# Side-chain choices in a nanobody against a CheW-like protein

The target was a CheW-like domain-containing protein from Terrilactibacillus.

Target sequence: MDTMQHANNDTLSDSTYIFFDVGEHRLGLWLQYVQEIIQPILCFSVPDTHDHLKGFIRLRDQVIPLIDLPKLIQVESNPHDPEDQKYIICKIDRQTIAFDIHQIHDFVELKMDHIEKSSSNPICPSSIASTEYRMDDQSIPLLNPDQILRLVKELNRQVRQRYVMGEKGVKPRT

Starting nanobody, numbered sequentially like the target: QVQLVESGGGLVQAEGSLRLSCLVSGDVHQLLLMGWYRQAPGKQREFVARIIWDDSTKYADSVRGRFTISKDNSKKTLYLQMGSLQPEDTAVYYCRLVQLGDYWGQGTQVTVSS

Backbone model:
Amino acid sequence: MDTMQHANNDTLSDSTYIFFDVGEHRLGLWLQYVQEIIQPILCFSVPDTHDHLKGFIRLRDQVIPLIDLPKLIQVESNPHDPEDQKYIICKIDRQTIAFDIHQIHDFVELKMDHIEKSSSNPICPSSIASTEYRMDDQSIPLLNPDQILRLVKELNRQVRQRYVMGEKGVKPRT
Amino acid sequence: QVQLVESGGGLVQAEGSLRLSCLVSGDVHQLLLMGWYRQAPGKQREFVARIIWDDSTKYADSVRGRFTISKDNSKKTLYLQMGSLQPEDTAVYYCRLVQLGDYWGQGTQVTVSS
């Protein structure tokens, strides 16, 4: 990283996060993951998937899995003001995923020495937020989209295995 | 392959005005966080202004009231309208996009003569 960039980062930097709300809980997401923020669009459900995967959305030429983030963190599904609801589109290496969230709060430049390993946040287990941002009155879980994608894939694998094992004449999955 | 290209720099008289543009190319469909920085000879690069997704803005104290940042998502372009220019505003101006990476333009020279 260029030293000149570091010297000018006190109000805009590569440590900027989007803070947003899911129910009464505030979460953060590193802006480097974020492709765009859209109004909700039609979501296509797919059988044999875990409830944490709401389905898929079509955005231009892409089909993108939509993660039900409220359900993933065990929060009531919808606020009373659906006009604030957004989908956050994230890009992870070669994959794109979307998060269903209740409202955008702010863009915040974080102090790197206030970012700590997640420990005992009761809302977000470390399997979806490996770090959190320490503030005076609360800690904000910082989502890791790659960890969330891996978790949802594993949960979907478990659901499909349960279906296969629960039916007579079950074949192993290929 | 996101690229930023500044334009609109040049020589201008004190108290004059100038408008900088920054065109974003590549697979970017929405400008979420962009800003302007400047570097005068012999000084460190300093923050000038930034704009975010909902058009909220912040300015360095030295330019507040004289400069206006704006953007146009459909044109993938960031703007800086500079008014009441002074010789102290002489610098190379850089645009920056912090989204899916941290991208800088090549810079455009602004020279304010007295």
């Amino acid at each position: 990283m260029d030293t000149m960039q570091h010297a000018n980062n006190d109000t805009l930097s590569d440590s900027t996060y989007i803070f947003f709300d899911v129910g009464e809980h505030r979460l953060g997401l590193w802006l480097q993951y974020v492709q765009e923020i859209i109004q909700p669009i039609l979501c296509f459900s797919v059988p044999d998937t875990h409830d944490h995967l709401k389905g898929f959305i079509r955005l231009r030429d892409q089909v993108i899995p939509l993660i039900d983030l409220p359900k993933l963190i065990q929060v009531e599904s919808n606020p009373h003001d659906p006009e604030d609801q957004k989908y956050i589109i994230c890009k992870i290496d070669r994959q794109t995923i979307a998060f269903d969230i209740h409202q955008i709060h702010d863009f915040v430049e974080l102090k790197m020495d206030h970012i700590e390993k997640s420990s005992s946040n009761p809302i977000c287990p470390s399997s979806i937020a490996s770090t959190e941002y320490r503030m005076d009155d609360q800690s904000i879980p910082l989502l890791n989209p790659d960890q969330i994608l891996r978790l949802v894939k594993e949960l979907n694998r478990q659901v499909r295995q349960r279906y296969v094992m629960g039916e007579k004449g079950v074949k192993p999955r290929t | 392959q996101v690229q930023l290209v500044e334009s609109g720099g040049g020589l201008v008289q004190a108290e004059g005005s100038l408008r900088l543009s920054c065109l974003v190319s590549g697979d970017v469909h929405q400008l979420l966080l962009m800003g302007w920085y400047r570097q005068a000879p012999g000084k460190q690069r300093e923050f000038v202004a930034r704009i975010i997704w909902d058009d909220s803005t912040k300015y360095a104290d030295s330019v507040r009231g004289r400069f206006t940042i704006s953007k146009d998502n459909s044109k993938k372009t960031l703007y800086l309208q500079m008014g009441s220019l002074q010789p102290e505003d002489t610098a190379v101006y850089y645009c920056r996009l912090v989204q899916l990476g941290d991208y800088w333009g090549q810079g455009t020279q602004v020279t304010v003569s007295s």

Every structure described here, and every gain, loss or tie, is a computational estimate rather than a measurement.

## 1. Leu100Pro

Leu100Pro, in the nanobody's CDR3, was strongly disfavored relative to the starting design. Leucine had rested against target Val34 and Gln35, whereas the variant could not be placed reliably on the target. Proline restricts the backbone and lacks an amide hydrogen, so it may have disrupted the loop's fit. The starting design remained the current lead.

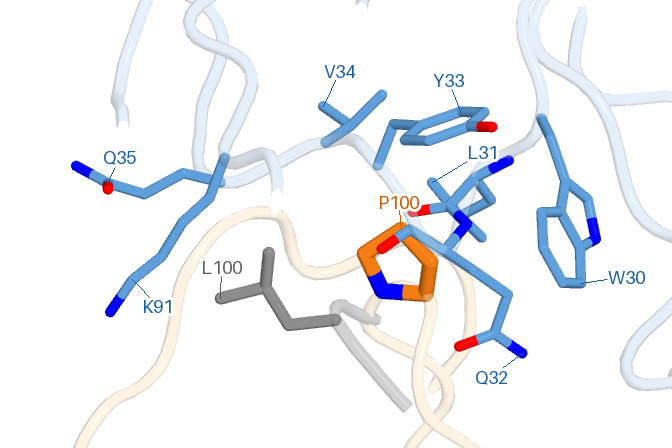
Leu100Pro laid onto the earlier pose near target Val34 and Gln35, with the old side chain gray, the new one orange and target residues blue. Only one of the repeated predictions is pictured each time, with dashes for its possible hydrogen bonds; some don't hold up in repeat predictions, and the text doesn't count them.

## 2. Ile52Trp

Predicted affinity was lower with Ile52Trp in CDR2, and the mutation was dropped. Both side chains touched target Phe107, but with tryptophan the pose moved. Binder Arg50 gained a salt bridge to target Glu109 and binder Leu100 a backbone hydrogen bond to target Gln32, while binder Trp53 lost target Ile37. The bulky indole probably displaced its neighbor from a useful position.

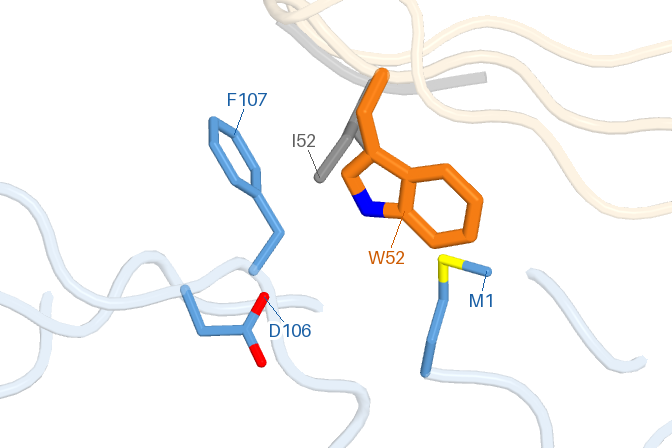
Ile52Trp beside target Asp106 and Phe107.

## 3. Leu100Gly

Leu100Gly left the score essentially unchanged and was not adopted. The CDR3 leucine's packing against target Val34 and Gln35 gave way to a main-chain hydrogen bond with target Gln32. In this background, the new bond may have offset the missing side chain.

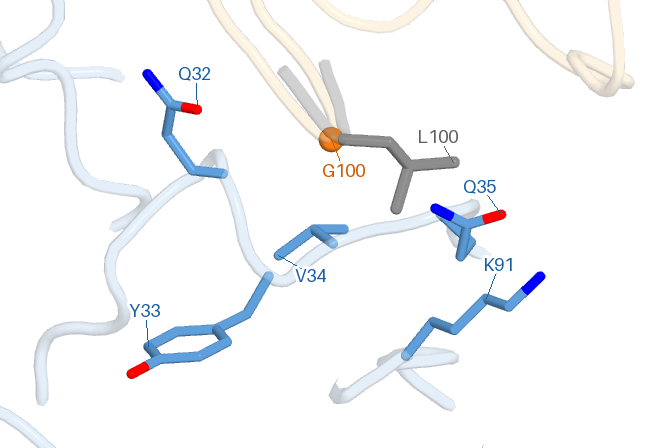
Leu100Gly with target Gln32, Val34 and Gln35.

## 4. Trp53Tyr

The calculation favored Trp53Tyr in CDR2, and this variant became the current lead. Tryptophan had touched target Ile37, Lys86, Ile104 and Phe107; tyrosine kept only Ile37 and Phe107. Binder Leu32 traded target Glu36 for Phe107, and binder Leu33 lost target Thr16. The smaller ring may have let the loops settle better around the hydrophobic patch, despite the shorter list of contacts.

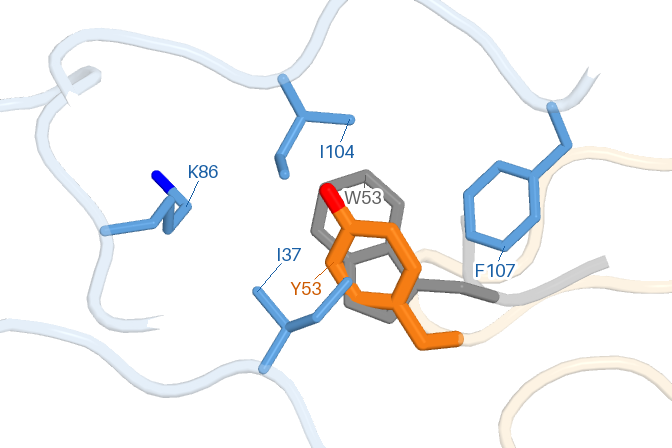
Trp53Tyr among target Ile37, Lys86, Ile104 and Phe107.

## 5. Gln30Met

Gln30Met in CDR1 was inferior to the current lead by the score and was set aside. Glutamine had lain against target Glu36 and hydrogen-bonded to the backbone of target Ile37. Methionine preserved the packing but lost the bond. It has a similar reach and no amide, which suggests that the polar tip mattered.

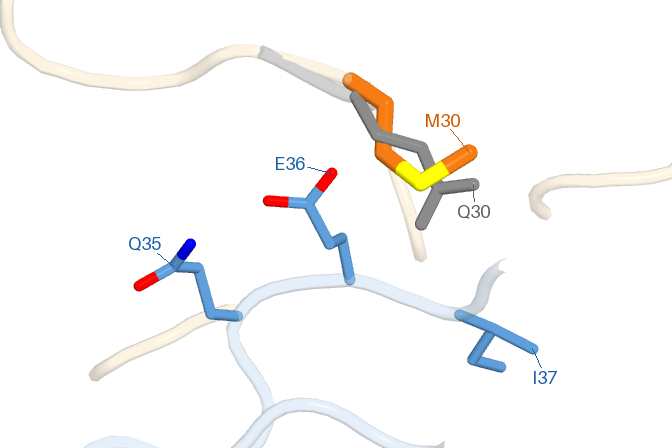
Gln30Met beside target Glu36 and Ile37.

## 6. His29Gln

His29Gln, also in CDR1, was predicted to destabilize the complex, so histidine stayed. Either residue contacted target Arg60, and the contacts therefore did not explain the difference. One possibility is that a flat imidazole lies against arginine better than a flexible amide side chain does.

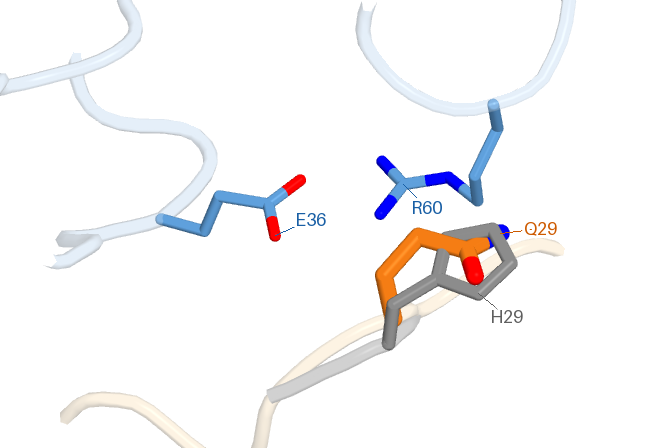
His29Gln near target Glu36 and Arg60.

## 7. Tyr53Asn

With Tyr53Asn, predicted affinity fell sharply, and tyrosine was retained. The CDR2 ring had covered target Ile37 and Phe107, but asparagine yielded no dependable model of the complex. Going smaller had helped in variant 4 while the residue stayed aromatic. A short polar side chain probably could not cover this nonpolar surface.

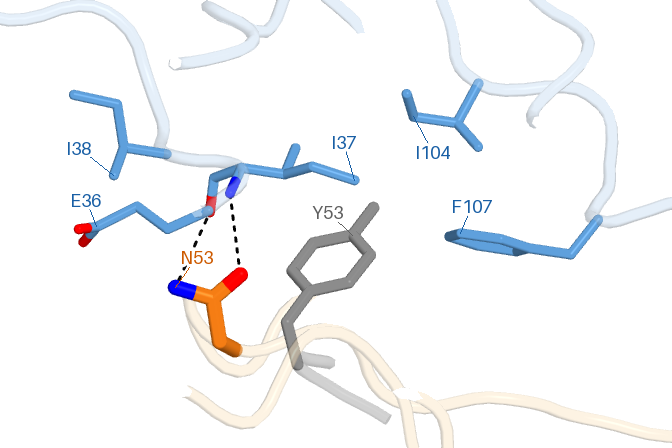
Tyr53Asn with target Ile37, Ile104 and Phe107.

## 8. Gln99Ser

The calculation weighed heavily against Gln99Ser in CDR3, leaving the current lead in place. Glutamine had formed a hydrogen bond to the backbone of target Gln35; with serine, the binding pose became uncertain. Serine can also hydrogen-bond, but it was probably too short to reach the same partner.

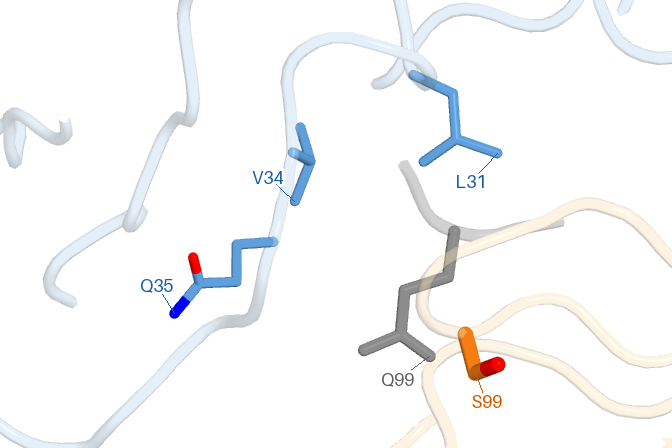
Gln99Ser near target Val34 and Gln35.

## 9. Arg96Gln

Arg96Gln in CDR3 was about neutral by the score and was not carried forward. Arginine had no consistent target contact in the current lead, and glutamine only grazed target Thr11, Leu12 and Ser13. Binder Leu33 picked up target Leu12 and Thr16, and binder Val98 also reached Leu12. These additions brought no clear benefit, suggesting that this edge of the interface contributed little.

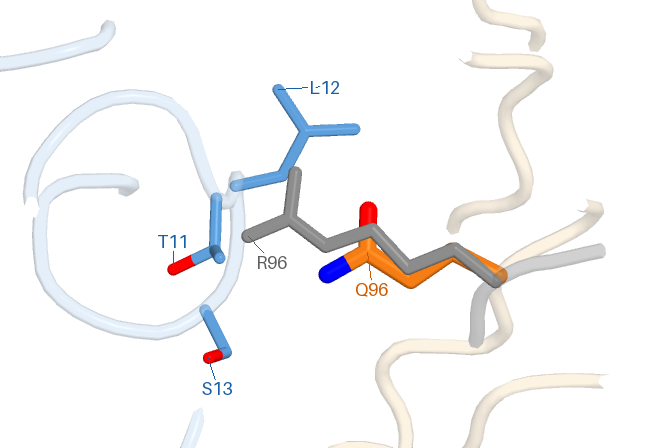
Arg96Gln beside target Thr11, Leu12 and Ser13.

## 10. Leu100Gly with Tyr53 present

Repeated on the current lead, Leu100Gly was disfavored and was not kept. Leucine now packed against target Tyr33, Val34, Gln35 and Lys91. Glycine instead made backbone hydrogen bonds to target Leu31 and Val34. Binder Gly101 and Asp102 also engaged target Gln32, and binder Leu33 regained target Thr16. Leucine had a broader footprint than in variant 3, which may explain why removing it now carried a cost. A neutral result need not transfer between backgrounds.

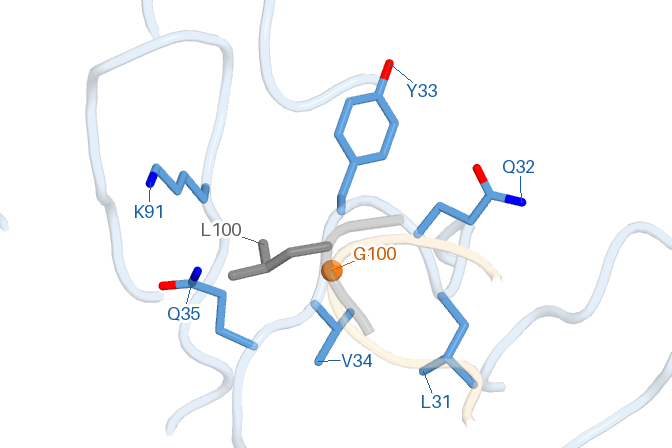
Leu100Gly with target Leu31, Tyr33, Val34, Gln35 and Lys91.

## 11. Leu33Tyr

Leu33Tyr in CDR1 was predicted to stabilize the complex and joined Trp53Tyr in the current lead. Leucine had touched only target Leu31. Tyrosine spanned target Thr16, Leu31 and Phe107 and hydrogen-bonded to target Glu109. The nanobody also repositioned, and its Lys58 formed a salt bridge with target Asp106. The ring's wider coverage probably helped, although its contribution could not be separated from that of the new pose.

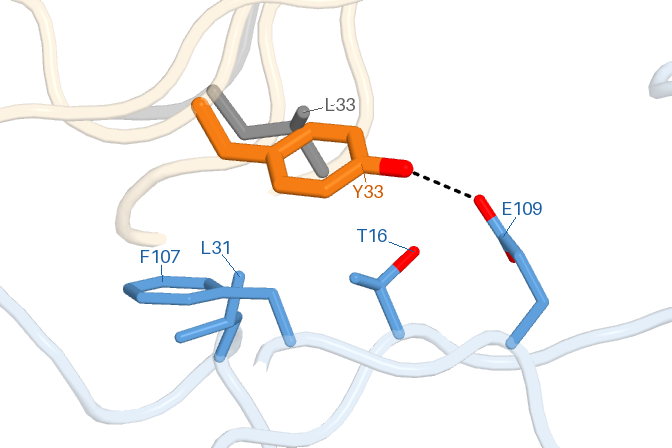
Leu33Tyr among target Thr16, Leu31, Phe107 and Glu109.

## 12. His29Asn

His29Asn was far inferior by the score and was discarded. Asparagine still touched target Arg60 from CDR1, but binder Leu100, over in CDR3, lost target Tyr33 and Lys91. The local contacts did not account for so large an effect. Since both amides tried here fared worse than histidine, the ring itself may have been important.

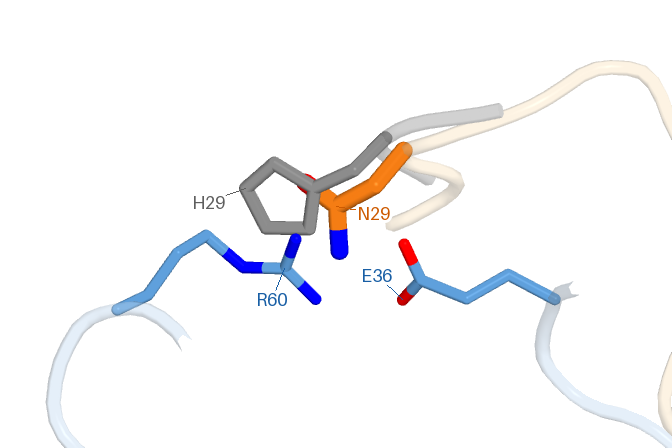
His29Asn with target Glu36 and Arg60.

## 13. Lys58His

Predicted affinity was much lower for Lys58His in CDR2, so lysine was kept. Its salt bridge to target Asp106 disappeared, and histidine found no stable partner. The pose changed, with binder Leu100 losing target Tyr33 and Lys91. Being shorter and mostly uncharged at neutral pH, histidine was probably a poor substitute opposite a carboxylate.

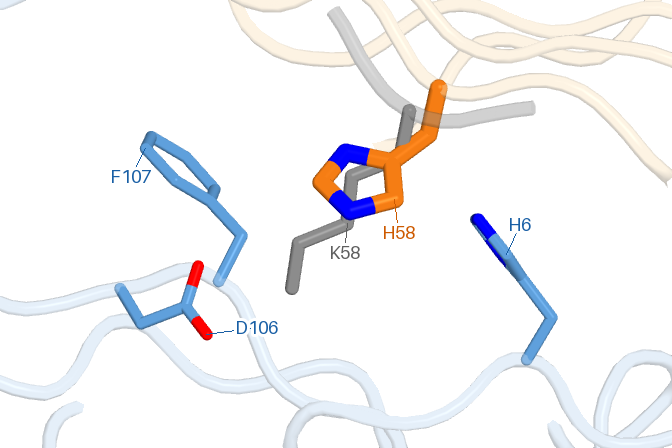
Lys58His near target Asp106 and Phe107.

## 14. Gln30Ile

Gln30Ile in CDR1 was predicted to destabilize the complex greatly and was rejected. Isoleucine maintained neither the packing on target Glu36 nor the hydrogen bond to the target Ile37 backbone. Binder Lys58 also lost target Asp106, and binder Leu100 lost target Tyr33. Methionine had at least kept the packing, so this position appeared to need both reach and a polar end.

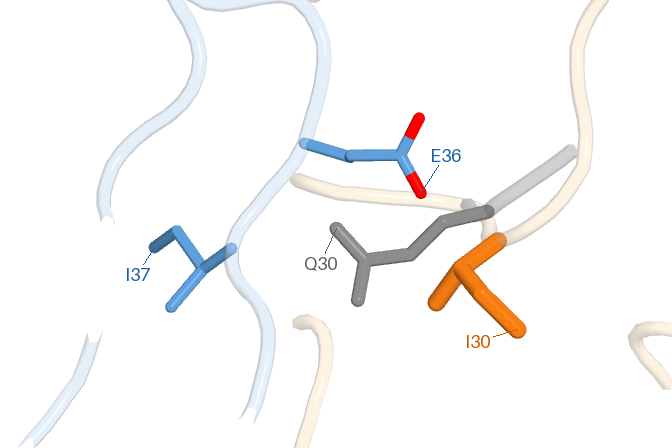
Gln30Ile next to target Glu36 and Ile37.

## 15. Val98Leu

Val98Leu in CDR3 was superior by the score and was added to the current lead. Leucine contacted the same target residues as valine, Thr16 and Leu31. The pose adjusted, and target Glu109 lost both its hydrogen bond with binder Tyr33 and a salt bridge with binder Arg96. The contacts alone did not explain the gain, but the longer side chain may have filled the space more snugly. The Glu109 interactions were apparently dispensable.

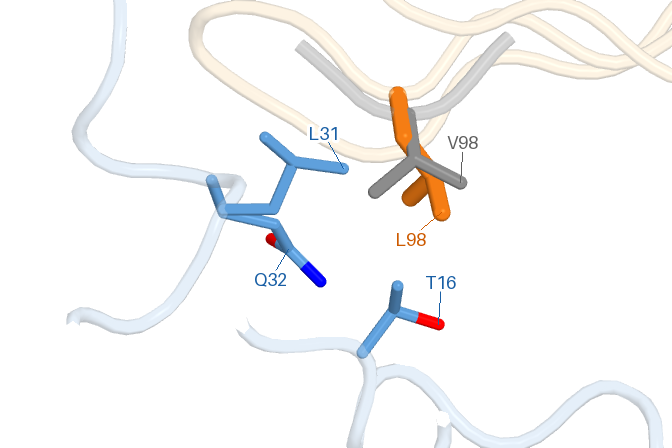
Val98Leu against target Thr16 and Leu31.

## 16. Leu100Asp

Leu100Asp was strongly disfavored by the calculation, and the current lead stood. The CDR3 leucine had packed against target Val34, Gln35 and Lys91 while forming a backbone hydrogen bond with Val34. Aspartate gave no trustworthy pose. Despite the nearby lysine, placing a charge where leucine had packed was probably costly, more so than removing the side chain with glycine.

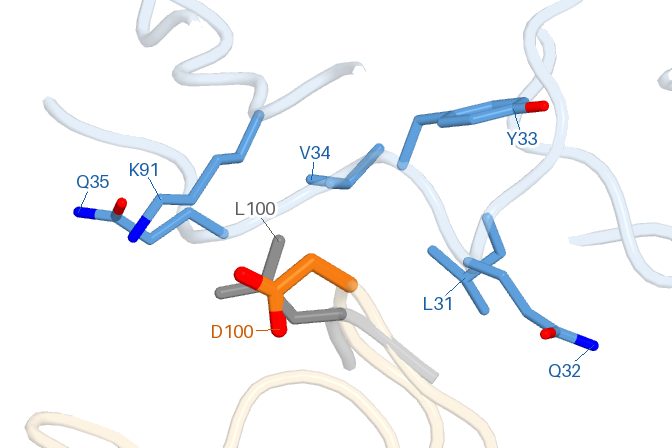
Leu100Asp laid onto the earlier pose near target Val34, Gln35 and Lys91.

## What the predictions favored

The best design combined Trp53Tyr, Leu33Tyr and Val98Leu. It was far superior to the starting nanobody by the score, and its interface was modelled with confidence.

Final sequence: QVQLVESGGGLVQAEGSLRLSCLVSGDVHQLLYMGWYRQAPGKQREFVARIIYDDSTKYADSVRGRFTISKDNSKKTLYLQMGSLQPEDTAVYYCRLLQLGDYWGQGTQVTVSS

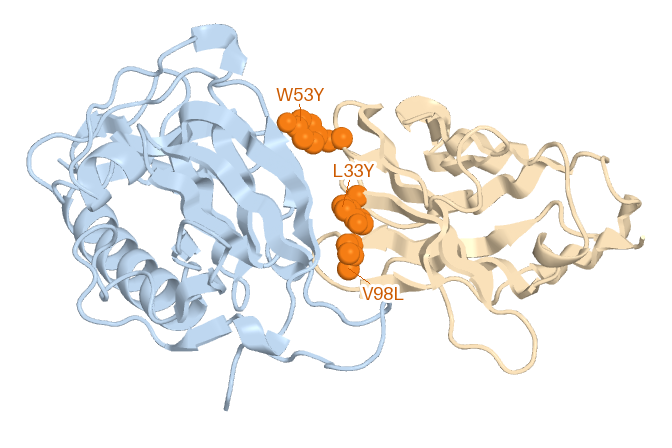
The final complex, with the target pale blue, the binder pale orange and the side chains that differ from the start as orange spheres.

The predictions favored well-fitted nonpolar cover for target Leu31, Ile37 and Phe107 and their neighbors. Binder Leu32, Tyr33, Ile52, Tyr53 and Leu98 supplied it, with Leu100 packing against target Val34, Gln35 and Lys91. Size had to suit each site: growth helped at binder positions 33 and 98, whereas tyrosine outperformed tryptophan at 53.

Around this core, the calculation preferred glutamines at binder positions 30 and 99 to reach the backbone of target Ile37 and Gln35, histidine at 29 against target Arg60, and lysine at 58 opposite target Asp106. Binder position 96 tolerated glutamine. Binder Asp102 remained near the like-charged target Asp14, but no mutation tested whether that mattered.

The binder changes to avoid, by these predictions, were tryptophan at 52, a small polar residue at 53, amides at 29, nonpolar replacements at 30, shorter side chains at 58 and 99, and proline, aspartate or, once Tyr53 was present, glycine at 100.